# Fitting an antibody to the helices of a CsbD family protein

The target, a CsbD family protein from Kribbella flavida: MGSWGDRRKERKLIEAIEEAGSQKQKWEGAQKAAREAHGLPGRMTAIKGAADGINRAGRAEKAATKKLEKFYRKQAEKDR

The starting antibody Fv: VH: QVQLKESGPGLVQPSQTLSLTCTVSGFSLRVRGINWVRQATGRGLEWMGGVWLRDRTTYNSALKSRLTITRDTSKSQVFLKMHSLQSEDTATYYCARSEALYFPRDNYLDAWGQGTTVTVSS VL: DIQMTQSPASLSASLGETVTIECRASEDISNYLAWYQQKPGKSPQLLIYNADNLATGVPSRFSGSGSGTQYSLKINSLQSEDVASYFCQHTYSYPLTFGGGTKLELK

Computed backbone of the complex, before any changes:
């Protein structure tokens, strides 16, 4: 499937998706923990900060996924 | 056009192994996960498990001991193998595409196959 | 495992009515909830994702709402093609469990 450079590009996109997904899951866990930490100072700031992290990671995941889809679509066209 | 189609035997005997194939088109298995969901007549939907990026799999704990999901991305196929069938396994089996690659959030099922009915004779 | 409880199990309504179907999760699922429609004899189809986002091609008479553990699907101005079973599903953690379903029929 393609050149060595193509395999490296594929690997980097997959790693970016996995990293973004992992970060999203970590922020979602942090948000849940903050929501359950009733009465602690800074609770609402932590909830909001986690929401911002979720959104950034989600955008990164979707962007990398789109690039990987395009990469595979182009590979399928070359194999014709 | 995104399509998923399940195929396999309609009738199996108790204690046998079920083998189903999900064939997809219009998208790449390398970028989308495939989930198996079953529905017994007159009952709810049961998520069975799925396969995602780097062949990562997750299974419903109730089925994990006898369920294996694999794929061949070059053939656009996902396979379900389930051992030790019993009459309770009689159901319509669906494959469905998930939006997310592995992690559960955004892992809603945005495209479904037509389903294949499997009857386990008693 | 997160359990999903739907109510009612069945529902009869007239054309043009507004109906609401409820879904309760056994723990906070942070709006990671989907709704599916299954017409008689057909496979399920995605209606709503992330609690309140309409899937592509879904009529605007469908809407989703809720937060935490309590979620609802609303169908405004019921049409004959809305006769179906409706299922909620959380996508918060594995396993991705479904509610028991609500069968909607016309009076």
């Amino acid at each position: 499937m393609g050149s060595w450079g193509d395999r490296r590009k594929e690997r980097k996109l997959i790693e970016a998706i996995e990293e973004a997904g992992s970060q999203k899951q970590k922020w979602e866990g942090a948000q849940k923990a903050a929501r359950e930490a009733h009465g602690l100072p800074g609770r609402m700031t932590a909830i909001k900060g986690a929401a911002d992290g979720i959104n950034r990671a989600g955008r990164a995941e979707k962007a990398a996924t789109k690039k990987l889809e395009k990469f595979y679509r182009k590979q399928a066209e070359k194999d014709r | 056009q995104v399509q998923l189609k399940e195929s396999g035997p309609g009738l199996v005997q108790p204690s046998q192994t079920l083998s189903l194939t999900c064939t997809v088109s219009g998208f790449s298995l390398r970028v989308r996960g495939i989930n198996w969901v079953r529905q017994a007549t007159g009952r709810g939907l049961e998520w069975m498990g799925g396969v995602w990026l780097r062949d990562r799999t997750t299974y419903n704990s109730a089925l994990k001991s006898r369920l294996t999901i694999t794929r061949d991305t070059s053939k656009s196929q996902v396979f379900l193998k389930m051992h030790s069938l019993q009459s309770e396994d009689t159901a319509t089996y669906y494959c469905a595409r998930s939006e997310a690659l592995y992690f559960p959030r955004d892992n809603y099922l945005d495209a479904w196959g037509q389903g294949t009915t499997v009857t386990v004779s008693s | 495992d997160i359990q999903m409880t739907q109510s009612p199990a069945s529902l009869s309504a007239s054309l043009g009515e507004t109906v609401t179907i409820e879904c309760r999760a056994s723990e906070d699922i942070s709006n990671y909830l989907a709704w599916y429609q299954q017409k008689p004899g057909k496979s399920p189809q995605l209606l709503i994702y992330n609690a309140d986002n309409l899937a592509t091609g879904v009529p605007s008479r469908f809407s989703g709402s809720g937060s935490g553990t309590q979620y609802s699907l609303k169908i405004n101005s019921l049409q004959s093609e809305d006769v179906a079973s409706y299922f909620c599903q959380h996508t918060y953690s594995y396993p991705l469990t479904f509610g028991g379903g609500t069968k909607l029929e016309l009076k």

The site is helical and mixes hydrophobic residues (I14, I17, L68, Y72) with acidic ones (E18, E28, E69) and basic ones (K24, K32, R35). Below, antibody residues are labelled heavy or light and numbered sequentially along each chain, while unlabelled residues belong to the target.

All structures and binding effects here are computed, not measured, and may be mistaken. Each variant is built on the baseline, the best design so far, and compared with it.

## The edges of the site

Heavy R105E with light Y92D is likely a major setback. In the baseline, heavy R105 in CDR-H3 forms a salt bridge with E28, and light Y92 in CDR-L3 rests against K32. The variant cannot be placed reliably on the target. Putting an acid opposite E28 plausibly causes repulsion, though the lost aromatic ring may matter too.

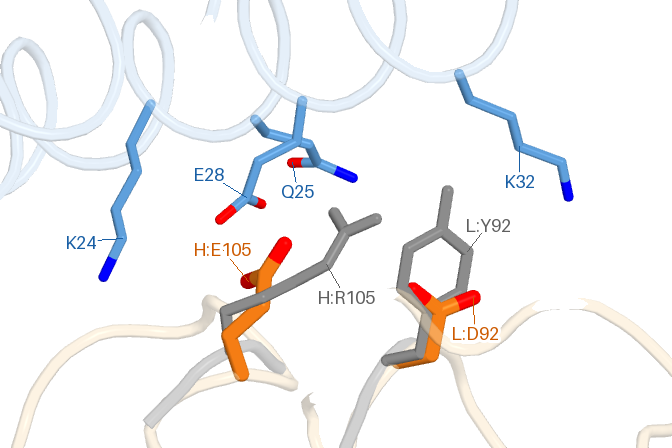
Heavy R105E and light Y92D overlaid on the baseline pose near K24, Q25, E28 and K32, with old side chains gray, new ones orange and target residues blue. Only one of the repeated predictions is pictured each time, with dashes for its possible hydrogen bonds; the text counts only contacts that most of the models share.

If the antibody takes heavy R30K and light Y92W, it is predicted to bind more strongly. Heavy K30 in CDR-H1 still leans on Y72 but gives up the arginine's salt bridge to E10, and heavy R32 loses its bridge to E69. Light W92 keeps the K32 contact, and light D28 gains a backbone hydrogen bond to K32. The broader ring may suit lysine's long hydrocarbon stem, but neither mutation is tested alone. The pair becomes the baseline.

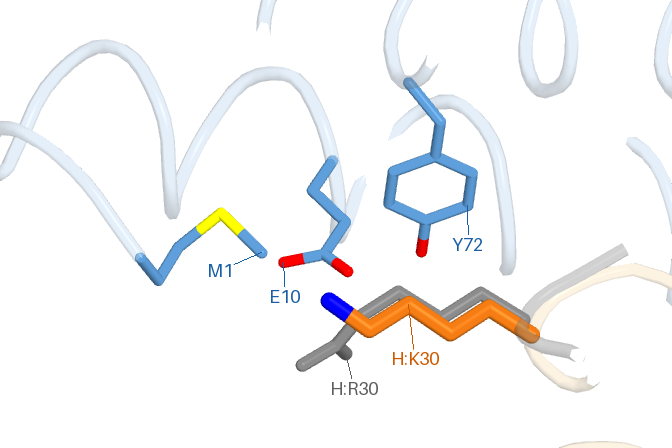
Heavy R30K with target M1, E10 and Y72.

## CDR-H2 over I14 and E18

Bearing heavy R54N, the antibody is expected to bind far less strongly. The arginine lies along I14 and E18 and forms a salt bridge with E18, while the variant has no dependable pose. Asparagine is shorter and uncharged, but without a trustworthy structure the cause remains open.

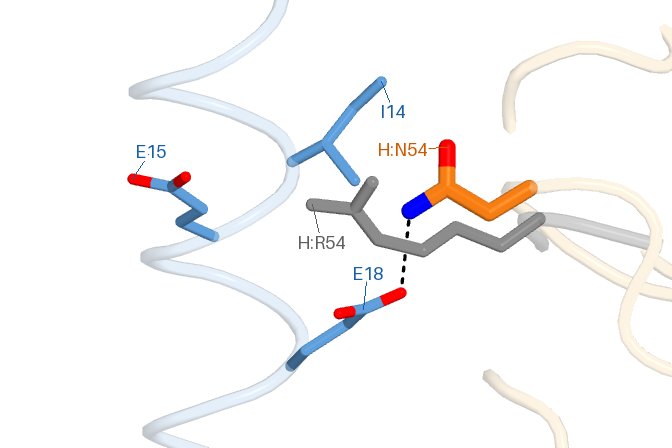
Heavy R54N with target I14, E15 and E18.

Heavy L53W is also likely a large step back. The leucine sits against I14, and with tryptophan there the model finds no convincing complex. The double ring may be too bulky for this spot.

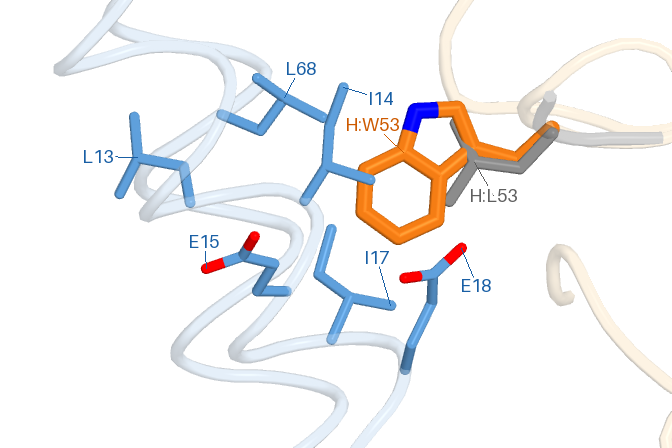
Heavy L53W overlaid on the baseline pose, among target L13, I14, E15, I17, E18 and L68.

## CDR-L1 and CDR-H3

With light S30W, the antibody is predicted to bind less strongly. The serine in CDR-L1 only grazes K32, whereas tryptophan lies against both K32 and R35. However, light D28 loses its backbone hydrogen bond to K32, along with an unfavorable approach to E36. The large ring may gain its contacts by disturbing the loop.

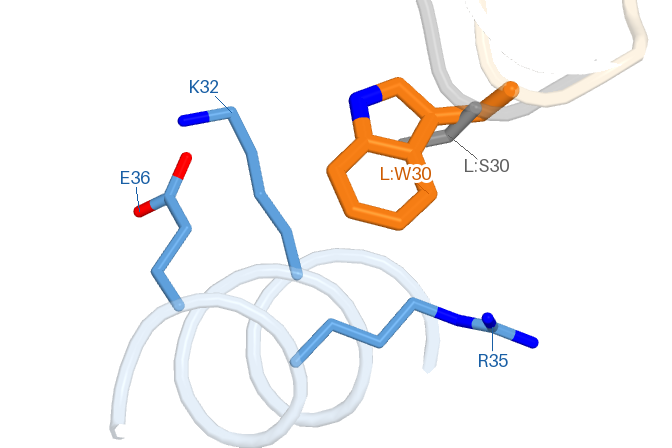
Light S30W with target K32, R35 and E36.

Carrying heavy L101H, the antibody is expected to bind more strongly. The leucine in CDR-H3 touches I17, E18 and E61, and histidine keeps I17 and E61. Heavy F103 now reaches E18, and light D28 gains a salt bridge with R35. A polar ring may suit these partly acidic surroundings better, though the gain could also come from the shifts elsewhere. Heavy H101 joins the baseline.

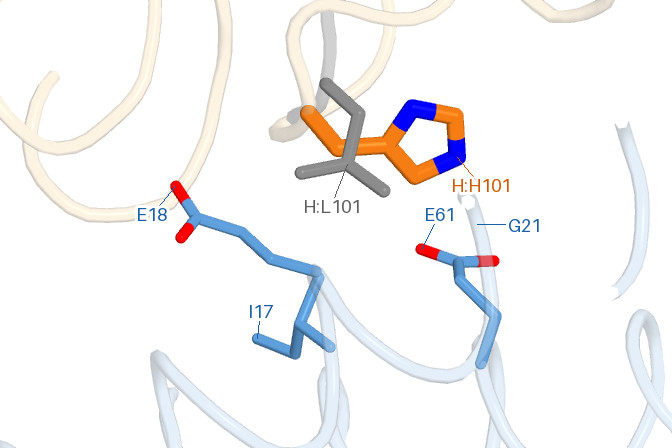
Heavy L101H with target I17, E18, G21 and E61.

Light S30I is likely a wash. In this baseline the serine hydrogen-bonds to R35, and isoleucine trades that for nonpolar contact with K32 and R35. Heavy H101 gains a hydrogen bond to E61, while light D28 draws away from the K32 side chain and from E36. The changes appear to cancel, and the serine stays.

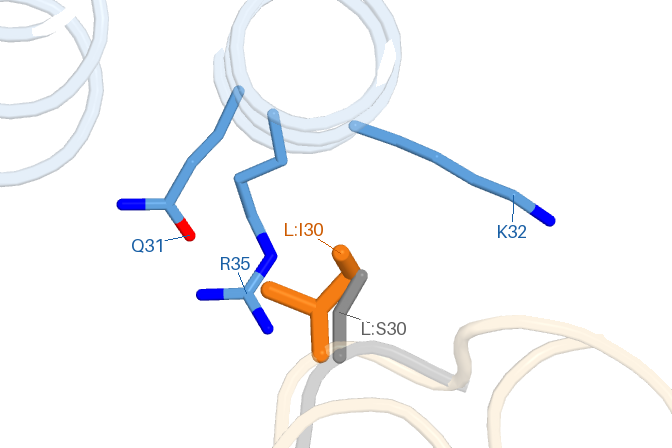
Light S30I with target Q31, K32 and R35.

## Across the heavy-chain loops

If heavy K30F, R54K and H101G are combined with light W92Y, predicted binding is much weaker. The old residues meet Y72, I14 and E18, I17 and E61, and E28 and K32, respectively. The variant has no reliable pose, and with so much of the interface altered, no single mutation can be blamed.

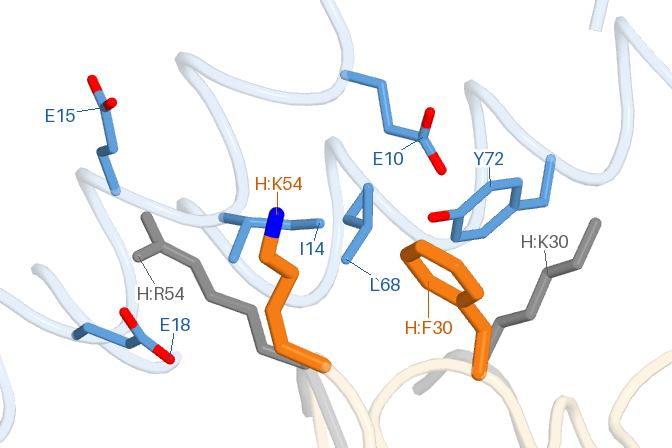
Heavy R54K and K30F overlaid on the baseline pose, with target E10, I14, E15, E18, L68 and Y72.

Bearing heavy R54S, the antibody is expected to bind about as strongly as before. Serine only brushes I14 and E18, and the arginine's salt bridge is gone. That bridge therefore seems dispensable here, so lost charge is a poor explanation for the earlier heavy R54N result, although that variant had a different baseline. The arginine stays.

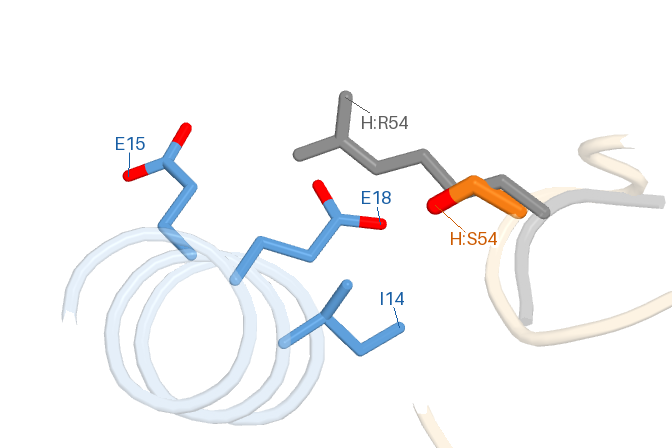
Heavy R54S with target I14, E15 and E18.

Heavy K30S, H101G and P104E together with light W92Y are likely a major setback. They replace the residues touching Y72, I17 and E61, and E28 and K32, plus a proline that skims Q25. No credible complex emerges. Adding glycine and removing proline could loosen CDR-H3, but that is only a guess.

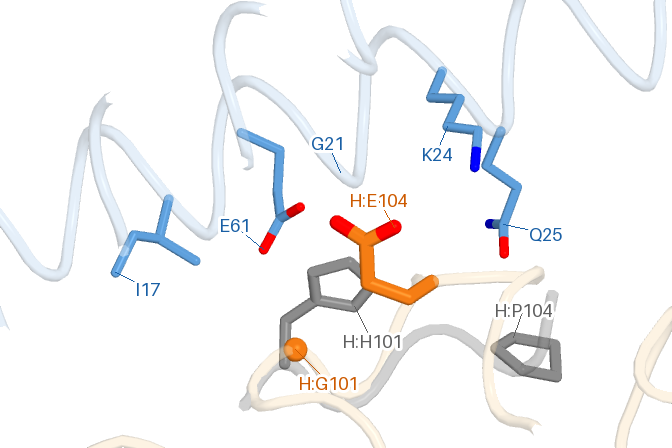
Heavy H101G and P104E overlaid on the baseline pose, with target I17, G21, K24, Q25 and E61.

Given heavy R105L and D106N, the antibody is predicted to bind far less strongly. Heavy R105 pairs with E28, and heavy D106 pairs with K24 despite sitting near the like-charged E61. Neutralizing both leaves no dependable pose, suggesting that this complementary set of charges helps position CDR-H3.

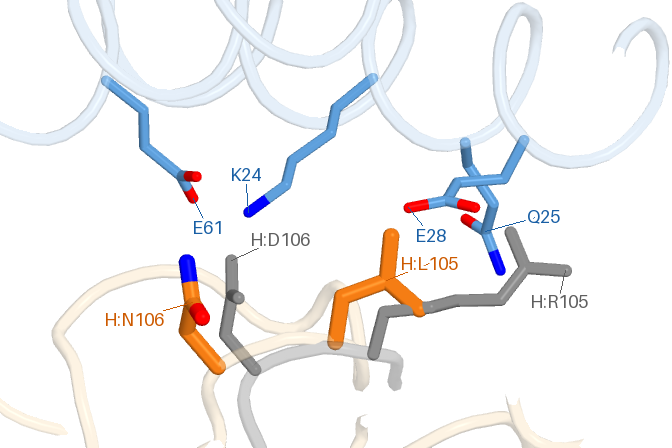
Heavy R105L and D106N with target K24, Q25, E28 and E61.

## Light D28 and the distant CDR-H2

Bearing heavy R56N and light D28E, the antibody is expected to bind much more weakly. Heavy R56 forms a salt bridge with E18, which asparagine hardly reaches. Light E28 keeps the aspartate's K32 contacts and avoids E36, but loses the salt bridge to R35. Either broken bridge could explain the drop, which a new hydrogen bond from heavy H101 to E61 does not offset.

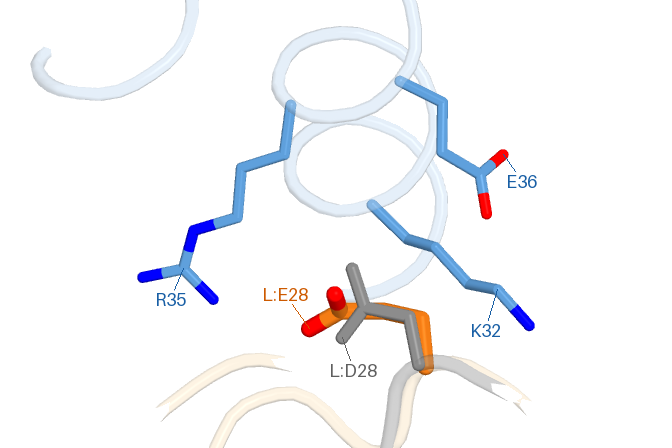
Light D28E with target K32, R35 and E36.

Light D28R with light S30D is likely a large loss. Light D30 upgrades the serine's hydrogen bond with R35 to a salt bridge. But light R28 abandons the K32 contacts and puts a positive charge beside R35, where the aspartate had a salt bridge. Moving the acid along the loop apparently cannot make up for that.

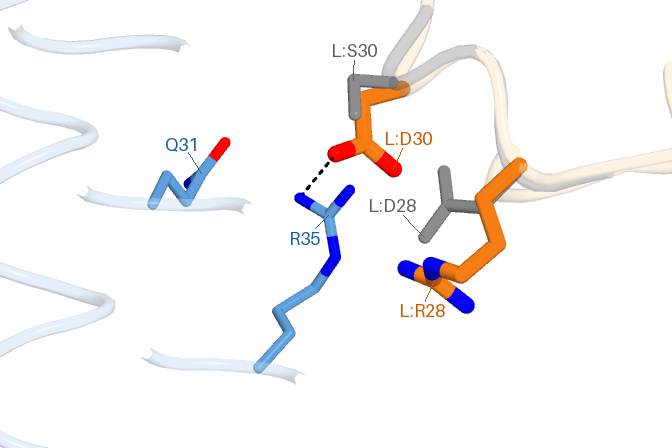
Light D28R and S30D with target Q31 and R35, the old antibody overlaid on the new pose.

If the antibody takes heavy L53M and light D28F, predicted binding falls sharply. Methionine keeps the leucine's current contact with I17 and adds I14. Phenylalanine lies against K32 and R35 but loses the aspartate's backbone hydrogen bond and salt bridge, and light E27 loses its bridge to K32. The light-chain losses look the likelier cause, though the mutations are not separated.

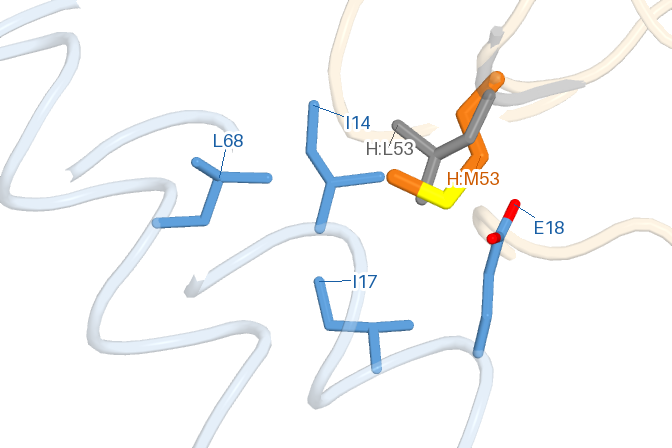
Heavy L53M with target I14, I17, E18 and L68.

## Around E18, E28 and E69

Bearing heavy R32Y, R54N and F103N plus light S30I, the antibody is expected to bind more strongly. Heavy R32 has no steady partner, whereas tyrosine rests on E69 and hydrogen-bonds to it. Heavy N54 replaces the arginine's I14 contact and E18 salt bridge with a hydrogen bond to E18. Heavy N103 keeps Q25, gives up E18, G21 and S22, and hydrogen-bonds to E28. Heavy H101 shifts from I17 and E61 to E18 and G21.

Light I30 again trades the R35 hydrogen bond for contact with K32 and R35, while light D28 eases off the K32 side chain. The new hydrogen bonds to glutamates may drive the gain, but no mutation can claim it alone. Heavy R54N does badly by itself on an earlier baseline, so its effect seems to depend on context. All four mutations carry forward.

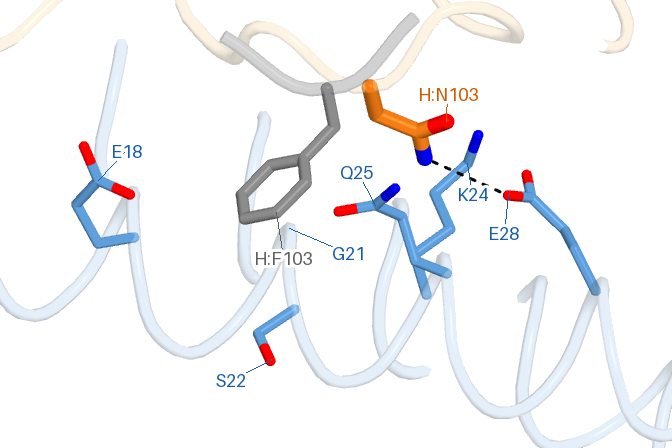
Heavy F103N with target E18, G21, S22, K24, Q25 and E28.

Heavy L53K is likely a major setback. The leucine covers I14 and I17, while lysine leaves them to form a salt bridge with E18. Heavy R56 loses its own bridge to E18, and heavy H101 loses E18 and G21. The lysine seems to compete for an acid that already has partners, at the cost of hydrophobic contact.

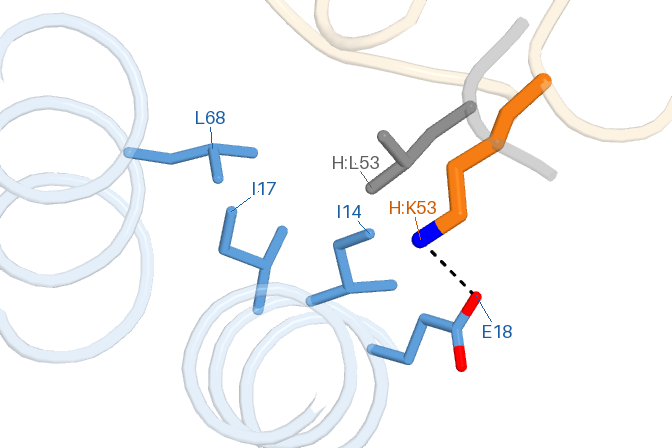
Heavy L53K with target I14, I17, E18 and L68.

With heavy Y32R, Y102N and R105H plus light D28H, the antibody is predicted to bind less strongly. Heavy R32 loses the tyrosine's hold on E69, and heavy position 102 has no steady contact either way. Heavy H105 still touches E28, but with a hydrogen bond replacing the salt bridge. Light H28 keeps the backbone bond to K32 and loses the bridge to R35. Together these losses probably outweigh a new contact between heavy N54 and I14, and the baseline stands.

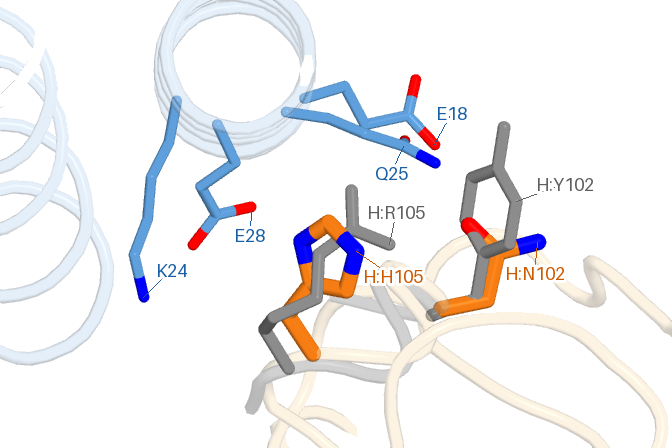
Heavy R105H and Y102N with target E18, K24, Q25 and E28.

## What this target wants

The best design carries heavy R30K, R32Y, R54N, L101H and F103N with light S30I and Y92W. It has a confidently modelled interface and is predicted to bind far more strongly than the start.

Its sequence: VH: QVQLKESGPGLVQPSQTLSLTCTVSGFSLKVYGINWVRQATGRGLEWMGGVWLNDRTTYNSALKSRLTITRDTSKSQVFLKMHSLQSEDTATYYCARSEAHYNPRDNYLDAWGQGTTVTVSS VL: DIQMTQSPASLSASLGETVTIECRASEDIINYLAWYQQKPGKSPQLLIYNADNLATGVPSRFSGSGSGTQYSLKINSLQSEDVASYFCQHTWSYPLTFGGGTKLELK

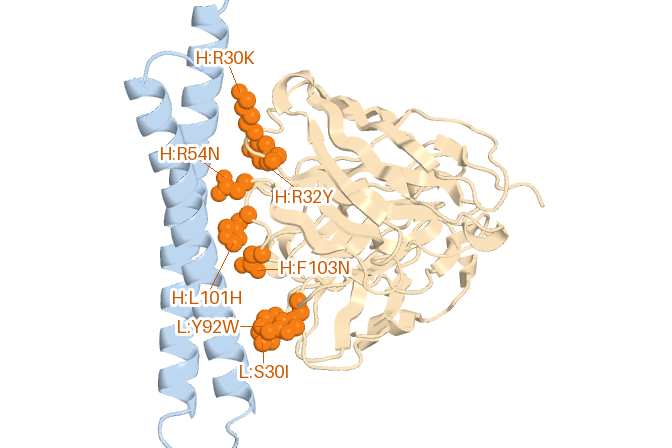
The whole final complex, with the target pale blue, the antibody pale orange and side chains that differ from the start as orange spheres.

The predictions favor matched charges across the site: heavy R56 opposite E18, heavy R105 opposite E28, heavy D106 opposite K24, and light E27 and D28 opposite K32 and R35. Every variant that replaces heavy R56, R105, D106 or light D28 fares worse, though always with other mutations present.

They also favor a medium-sized hydrophobic residue, leucine, at heavy 53 over I14 and I17, and histidine over leucine at heavy 101. In the best model, heavy K30 and V31 cover the Y72 end, and light W92 lies across E28 and K32. Neutral hydrogen-bond donors meet the glutamates: heavy Y32 at E69, heavy N54 at E18, and heavy N103 and light Y32 at E28. Heavy 54 need not be charged but depends on context, and light 30 accepts serine or isoleucine.

The models discourage tryptophan at heavy 53 or light 30, lysine at heavy 53, and combinations that put like charges opposite E28 or R35. An added contact is not expected to help when it displaces the interactions around it.